The site on this A/G-specific DNA-adenine glycosylase from Marinobacter poses a problem of mixed chemistry. Prolines and other nonpolar side chains lie among charges of both signs, spread over helices and loops. A binder has to cover the greasy parts without stranding the polar groups beside them.

Target sequence: MAILGKPEKERLLAWYQDNGRHELPWRKLQTPWAIFVAESLLRRTKASTVAGIYPSLIDEFRCPEDVLGKKNLWQQKTNALGIASRANQFFSACEQLIQQHQGEVPGNYNDLITLPGVGHYIANAVISFGYHRPAYIIDTNTIRVASRVTGEQITQAEHRSKKAKRLLEHCFGDQDGLSPHLNFALLDLAFSICKPSKPDCNACPLSNCCQYSAAPGS

Starting design, a helical minibinder of 92 residues: MRRRRRSARDRELSKLYSSMAISALQGLLMELNEKSGGSARRYYKLLERYGIPELFELSILAMKAEAAGDYEREREIYREILDVIAEIRRRL

Predicted structure:
């Protein structure tokens, strides 16, 4: 049985509508390419720093062909992010998109995971936010929330295992994953409320169903 | 003082319009993905057919207006986005 039923998910969504990070520019543009670019940059860079250049960047580079045709400009615009040493990996991903996917970002996990620099997180972020299909976004942040809610712990080594997905399934109950709205809500909850240190459980929309918030001394 | 109050009100109105436009956009994109039957190629074709690249242009302009602090312009663009989405929905 899932810990969060429909009422709990509705409370989380209501909280998200009022408190979510709606100002992040990649949330205002949810095509597969726009999300792929955003998530590739966010892998190693703070959201605030990426947000400062993303509108100009996505305007200049509308497709993989634009990136490969203007590599020097891409490196100049992304230089402030400190990822210049990894630009070749992104160029290789763009080459593969053109050669194997007609310049389109694929919408299935097995194709996405083959792209240079794309791991489980980026693949599911593209499926969720670029293709608007159910997905579990699994990283240390979503695991922290699910672990606290369920009271179930998994080790760091298990974060990339089927145990991590089962933990999220135990917490949320959806077989195929969460809607994109719920995924944004979960990420923002982890960012703003259910923080690694001193979570703000008094402000948490999930406090009534959360094992962590019910524990003495929390 | 009066300019700070007006600027804060303008920012709050822009957040409202932004939230409405993002919700409408996401709903439209979910509907187009459903029509694609889960095929990325069909999804890209539907995006092109229904003018999402043009909607993308407007989203970029809204992002730039926000970055410049031009919240009146940003709200105007989000109103246009909502109108374009409504027009697209009449064609679905």
């Amino acid at each position: 049985m899932a810990i969060l039923g429909k009422p709990e998910k509705e409370r989380l969504l209501a909280w998200y509508q009022d408190n979510g990070r709606h100002e992040l520019p990649w949330r205002k543009l949810q095509t597969p390419w726009a999300i792929f670019v955003a998530e590739s940059l966010l892998r190693r860079t703070k959201a605030s720093t990426v947000a400062g250049i993303y509108p100009s960047l996505i305007d200049e580079f509308r497709c993989p062909e634009d990136v490969l045709g203007k590599k020097n400009l891409w490196q100049q615009k992304t230089n402030a992010l400190g990822i210049a040493s990894r630009a070749n990996q992104f160029f290789s991903a763009c080459e593969q998109l053109i050669q194997q996917h007609q310049g389109e970002v694929p919408g299935n996990y097995n194709d996405l995971i083959t792209l240079p620099g794309v791991g489980h997180y980026i693949a599911n972020a593209v499926i969720s936010f670029g293709y608007h299909r159910p997905a579990y976004i699994i990283d240390t942040n979503t695991i922290r929330v699910a672990s606290r809610v369920t009271g179930e712990q998994i080790t760091q080594a298990e974060h990339r295992s089927k145990k991590a997905k089962r933990l999220l399934e135990h917490c949320f109950g959806d077989q195929d994953g969460l809607s994109p709205h719920l995924n944004f809500a979960l990420l923002d909850l982890a960012f703003s409320i259910c923080k690694p240190s001193k979570p703000d459980c008094n402000a948490c929309p999930l406090s009534n169903c959360c094992q962590y918030s019910a524990a003495p001394g929390s | 003082m009066r300019r700070r109050r007006r600027s804060a009100r303008d920012r709050e109105l822009s957040k409202l319009y932004s939230s409405m436009a993002i919700s409408a956009l996401q709903g439209l994109l979910m509907e187009l993905n459903e029509k694609s039957g889960g095929s990325a190629r069909r999804y890209y074709k539907l995006l092109e057919r229904y003018g999402i690249p043009e909607l993308f242009e407007l989203s970029i302009l809204a992002m730039k207006a926000e970055a410049a602090g031009d919240y009146e312009r940003e709200r105007e663009i989000y109103r246009e986005i909502l109108d374009v989405i409504a027009e697209i929905r009449r064609r679905l």

All structures and binding outcomes here are model predictions, not experimental findings.

## Trial 1

I22S + A40S + F56K ranks worse than the starting design. Binder Ser22 only grazes target Lys28, and Lys56 keeps phenylalanine's contact with target Leu29 but loses Ile58 and Arg62. Ser40 adds a hydrogen bond to the target's Gly107 backbone. Lost nonpolar contact may outweigh that bond, though no edit is isolated.

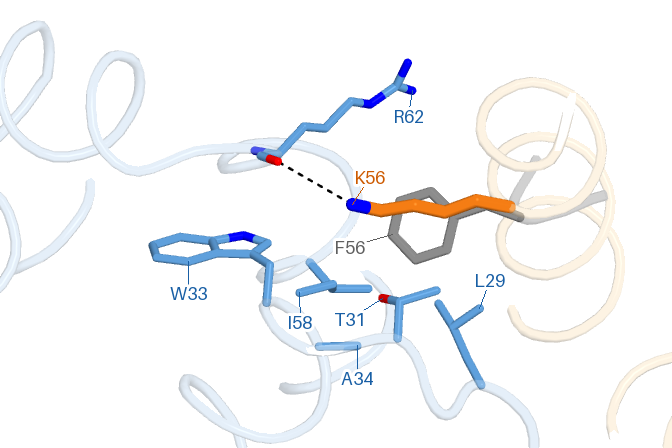
F56K near target Leu29, Ile58 and Arg62, with the old side chain gray, the new one orange and target residues blue. In every panel, a dashed line is a polar contact in that particular model; the discussion ignores those that don't recur across predictions.

## Trial 2

A67M ranks better and is carried forward. Alanine, on binder helix 3, has no steady contact, whereas methionine reaches target Pro55. A long, flexible, nonpolar side chain suits a proline ring, and covering it probably explains the gain, despite some contacts lost elsewhere on the helix.

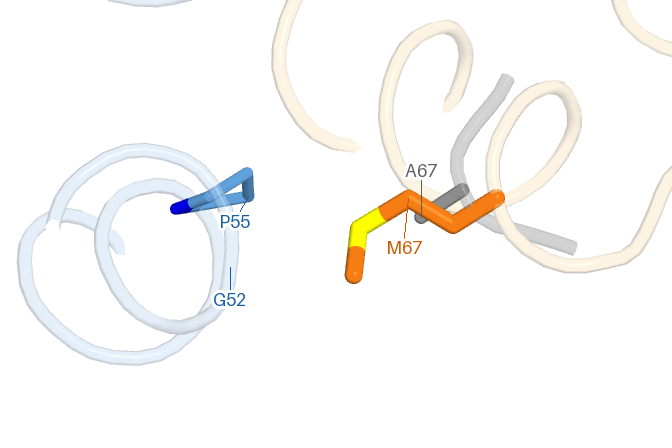
A67M beside target Gly52 and Pro55.

## Trial 3

With K64D, the design ranks worse. Lys64, on binder helix 3, lies against target Asp59 and forms a salt bridge with it; aspartate makes no steady contact. Replacing an attractive charge with a short, potentially repulsive one is the likely cost.

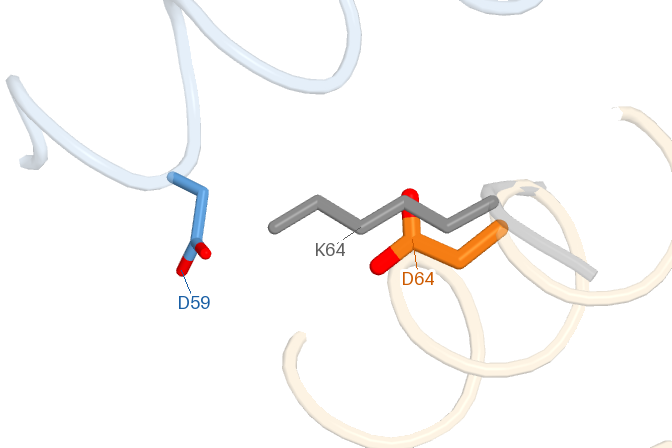
K64D opposite target Asp59.

## Trial 4

Q26N + A40T + E57D ranks better and becomes the best design so far. Thr40, on binder helix 2, keeps alanine's contact with target Tyr131, reaches Glu104, and hydrogen-bonds to Tyr131 and the Gly107 backbone. Binder Asn26 still touches target Gln30 but gives up glutamine's hydrogen bonds to Gln30 and His181, while Asp57 preserves the salt bridge to target Arg62. Threonine's hydroxyl and methyl are a plausible source of the gain, but the credit cannot be divided.

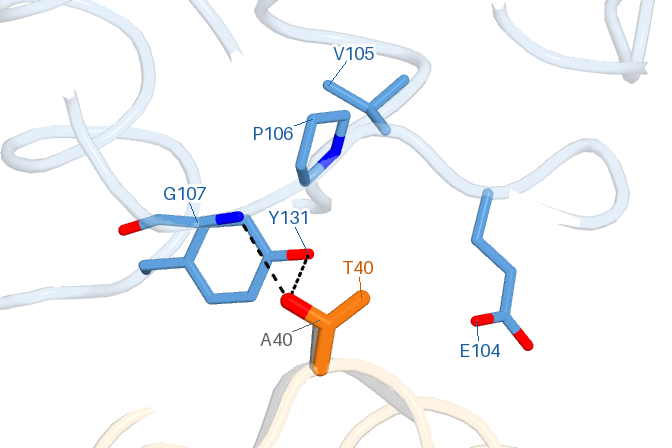
A40T among target Glu104, Gly107 and Tyr131.

## Trial 5

I22V + T40S + F56A ranks about level with the best design so far and is not kept. Binder Val22 still meets target Lys28. Ser40 retains the bond to target Gly107 but loses the Tyr131 bond and the Glu104 contact, and Ala56 touches only target Leu29. The lost contacts may matter little, or be offset by new backbone hydrogen bonds elsewhere.

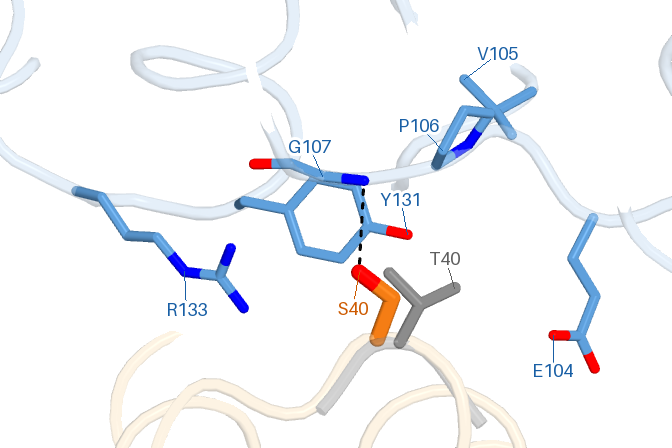
T40S near target Glu104, Gly107 and Tyr131.

## Trial 6

G38M + Y44E + D57E ranks worse. Tyr44, on binder helix 2, rests against target Pro32 and Glu104 and hydrogen-bonds to the Val105 backbone. Glutamate loses all this and sets a like charge beside Glu104, making it the likeliest culprit. Met38, in a binder loop, gains contact with target Arg133, and Glu57 keeps the bridge to target Arg62.

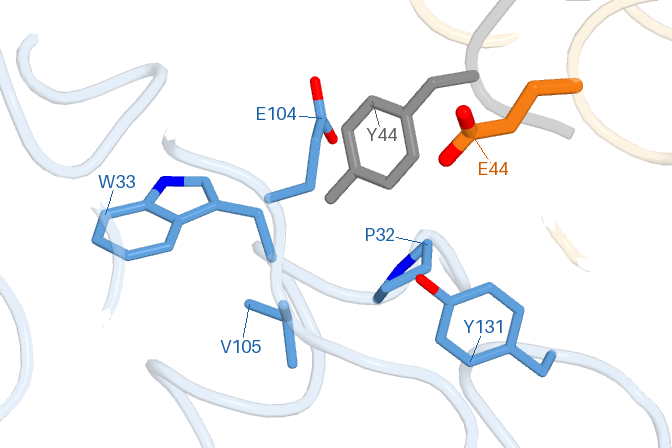
Y44E near target Pro32, Glu104 and Val105.

## Trial 7

N33S leaves the ranking essentially unchanged and is not adopted. Serine, on binder helix 1, hydrogen-bonds to the target's Tyr131 backbone just as asparagine does, so either small polar group seems adequate.

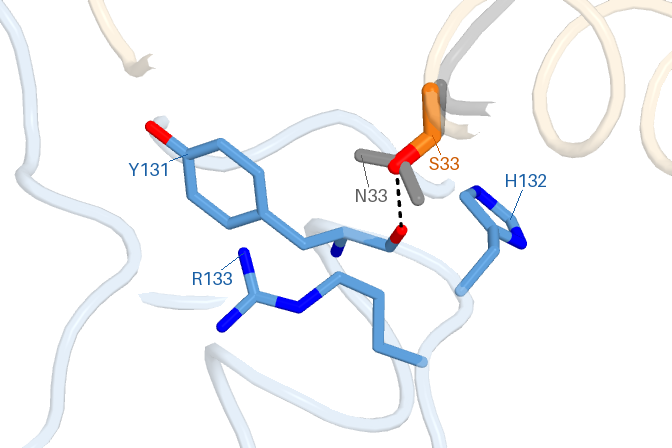
N33S beside target Tyr131, His132 and Arg133.

## Trial 8

M30T + Y43I + Y78M ranks far worse. Binder Thr30 scarcely reaches target His132, which methionine covers, and Ile43 loses tyrosine's contacts with target Pro32 and Tyr131. Met78 gains contact with target Lys28. The shorter, branched side chains at 30 and 43 probably leave neighboring target rings uncovered.

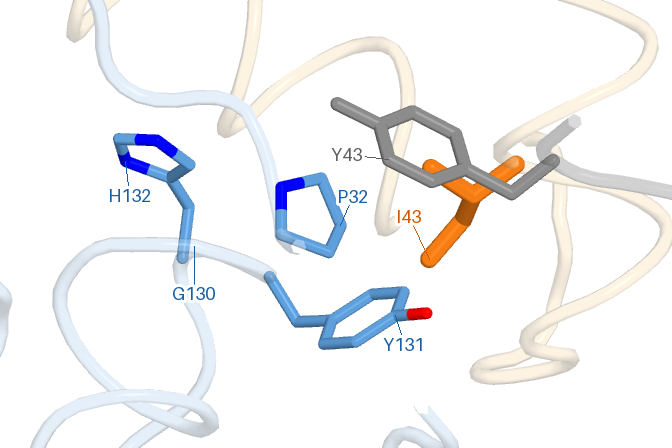
Y43I near target Pro32 and Tyr131.

## Trial 9

The design ranks far worse with L29M + Y43L + I60L. Each new binder side chain keeps part of its footprint on the target: Met29 holds His132 but loses Gln30, Leu43 holds Tyr131 but loses Pro32, and Leu60 holds Asp59 but loses Ile58. Binder Thr40 also sheds its hydrogen bonds. Shape, and not just hydrophobicity, appears to count.

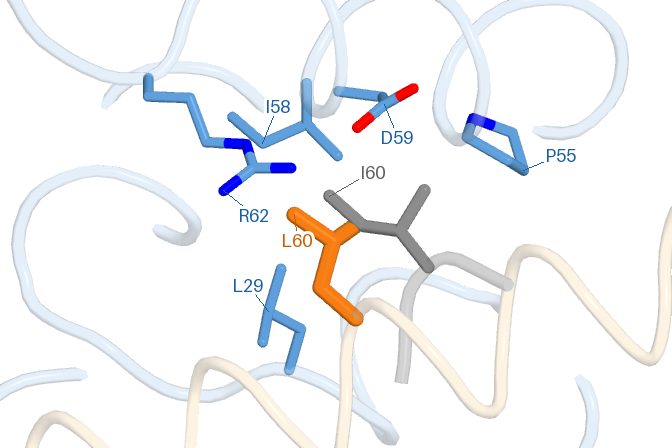
I60L near target Ile58 and Asp59.

## Trial 10

Y43F + Y44L + I52M ranks far worse. Binder Phe43 keeps target Tyr131 but loses Pro32. Leu44 still makes nonpolar contacts but has no hydroxyl, and the bond to the target's Val105 backbone disappears. Met52 gains contact with target Thr31, while binder helix 1 loses several contacts. The tyrosine hydroxyls may help seat the binder, although neither is tested alone.

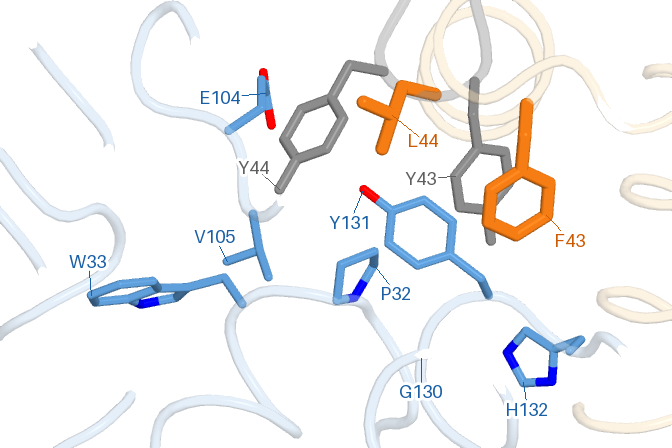
Y44L and Y43F near target Pro32, Val105 and Tyr131.

## Trial 11

R41Y alone ranks far worse. In the best design so far, Arg41 on binder helix 2 hydrogen-bonds to target Gln102 and forms a salt bridge with Glu104. Tyrosine makes no steady contact, and neighboring Thr40 loses its Glu104 contact and Tyr131 bond. A neutral ring apparently cannot replace the long, charged donor.

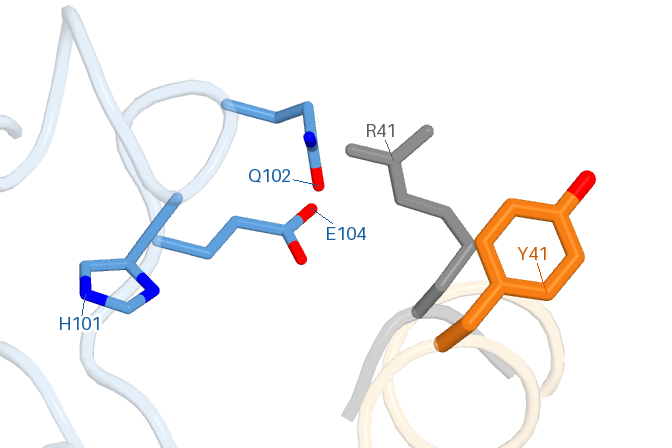
R41Y near target Gln102 and Glu104.

## Trial 12

I22V by itself ranks about the same and is set aside. Valine, on binder helix 1, lies against target Lys28 as isoleucine does, suggesting that the extra carbon adds little.

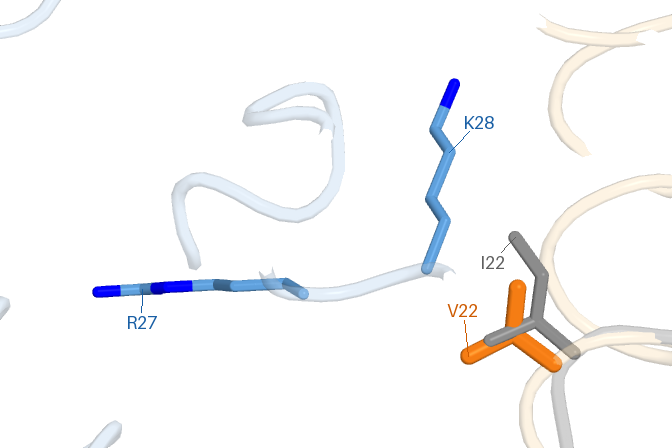
I22V beside target Arg27 and Lys28.

## Trial 13

L25W + T40K + L47Y ranks far worse. Binder Trp25 and Tyr47 reach target Gln30 and Thr31 respectively, where the leucines had only glancing contacts. Lys40 touches target Pro106 and Tyr131 but loses threonine's hydrogen bonds, and binder Arg41 leaves target Gln102. The added bulk may displace this polar network.

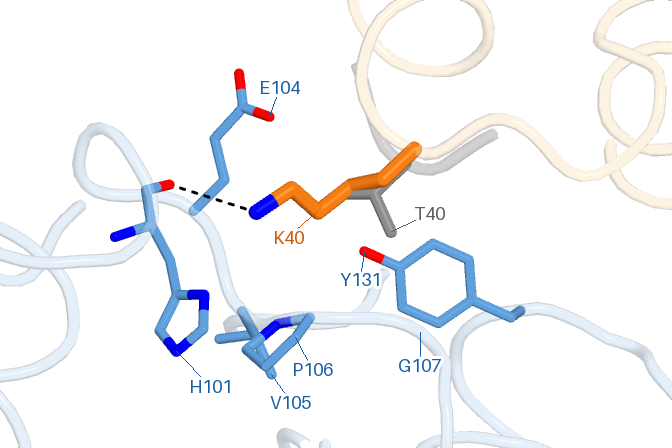
T40K among target Glu104, Pro106, Gly107 and Tyr131.

## Trial 14

R41A ranks worse. Alanine reaches neither target Gln102 nor Glu104, and binder Thr40 again loses contacts. Since a small replacement also suffers, the loss of arginine's own interactions seems costly even without any crowding.

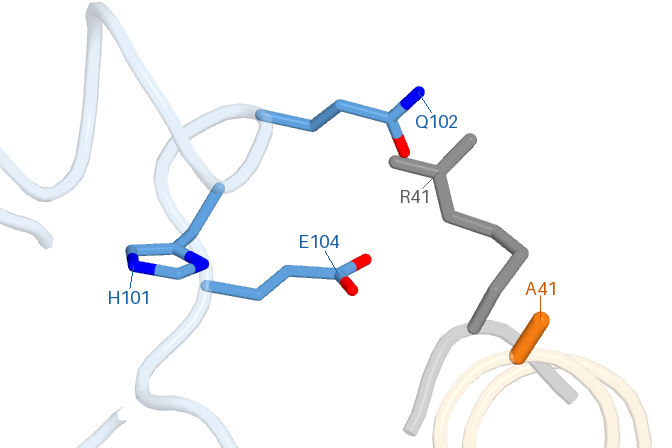
R41A near target Gln102 and Glu104.

## Trial 15

With R41I, the design ranks far worse. Isoleucine likewise abandons target Gln102 and Glu104 and unsettles binder Thr40. Nonpolar bulk seems no substitute for charge here, though the contacts do not explain why isoleucine and tyrosine fare worse than alanine.

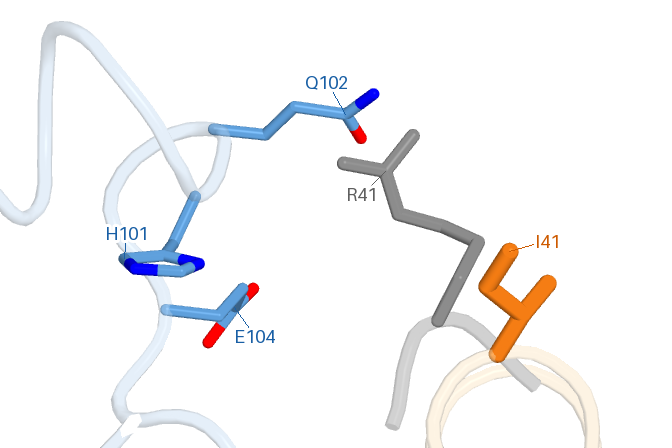
R41I near target Gln102 and Glu104.

## Trial 16

F56D makes no real difference to the ranking and is not kept. Aspartate, on binder helix 3, retains contact with target Leu29 but loses Ile58 and Arg62. Together with the alanine in trial 5, this suggests that the ring contributes less than its contacts imply.

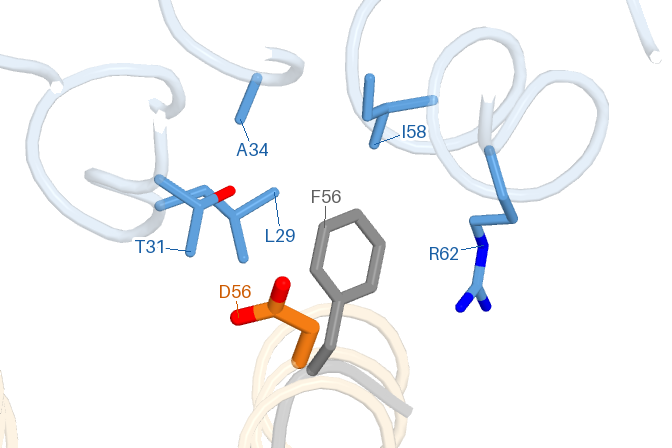
F56D near target Leu29, Ile58 and Arg62.

## Trial 17

L29I + N33H + K64G ranks far worse. Binder Ile29 loses target Gln30, while His33 keeps the bond to the target's Tyr131 backbone and adds contact with Tyr131 and Arg133. Gly64 gives up the salt bridge to target Asp59, and binder Thr40 loses its hydrogen bonds. The missing bridge fits trial 3, and glycine may also weaken the helix, but the blame is not isolated.

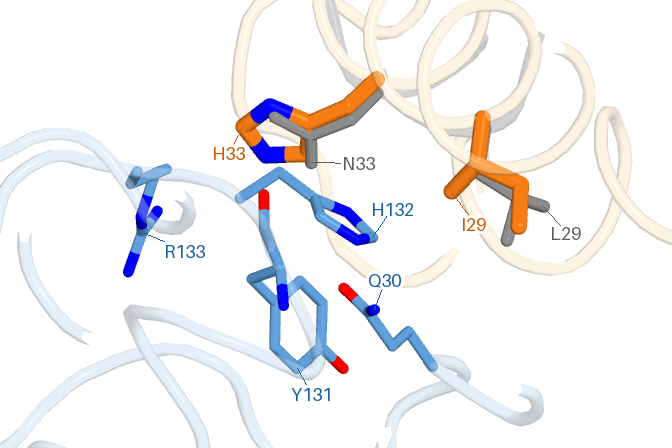
N33H and L29I near target Gln30, Tyr131, His132 and Arg133.

## What this target wants

The best design overall comes from trial 4 and carries Q26N + A40T + E57D + A67M. It ranks better than the start, with a confidently predicted interface.

Final sequence: MRRRRRSARDRELSKLYSSMAISALNGLLMELNEKSGGSTRRYYKLLERYGIPELFDLSILAMKAEMAGDYEREREIYREILDVIAEIRRRL

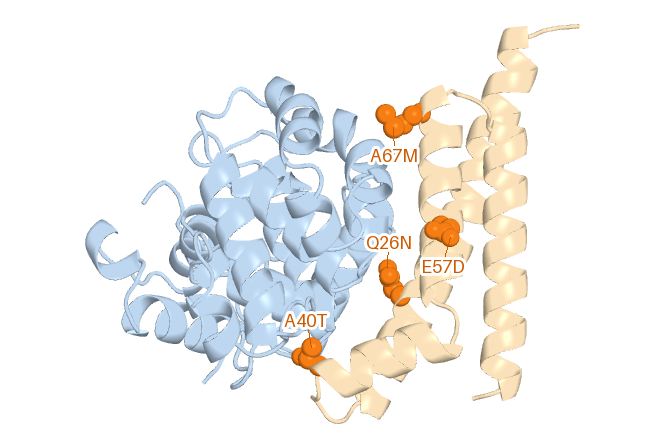
The final complex, with the target pale blue, the binder pale orange and side chains that differ from the start as orange spheres.

The clearest preferences come from single edits. The predictions favor arginine at binder position 41, facing target Gln102 and Glu104; lysine at 64, facing target Asp59; and methionine at 67, covering target Pro55 and Gly52.

On the evidence of combined edits, they also favor binder Tyr43 and Tyr44 around target Pro32, Leu29 and Met30 against target His132, Ile60 against target Ile58, and a small hydroxyl-bearing residue at 40 by the target's Gly107 backbone. The binder has more freedom at 22 (isoleucine or valine), 33 (asparagine or serine) and 56, where the ring appears dispensable.

The predictions argue against replacing binder Arg41, placing acids opposite target Asp59 or Glu104, and trading away the helix 2 tyrosines. Added bulk that comes at the expense of the polar contacts around binder positions 40 and 41 also ranks worse.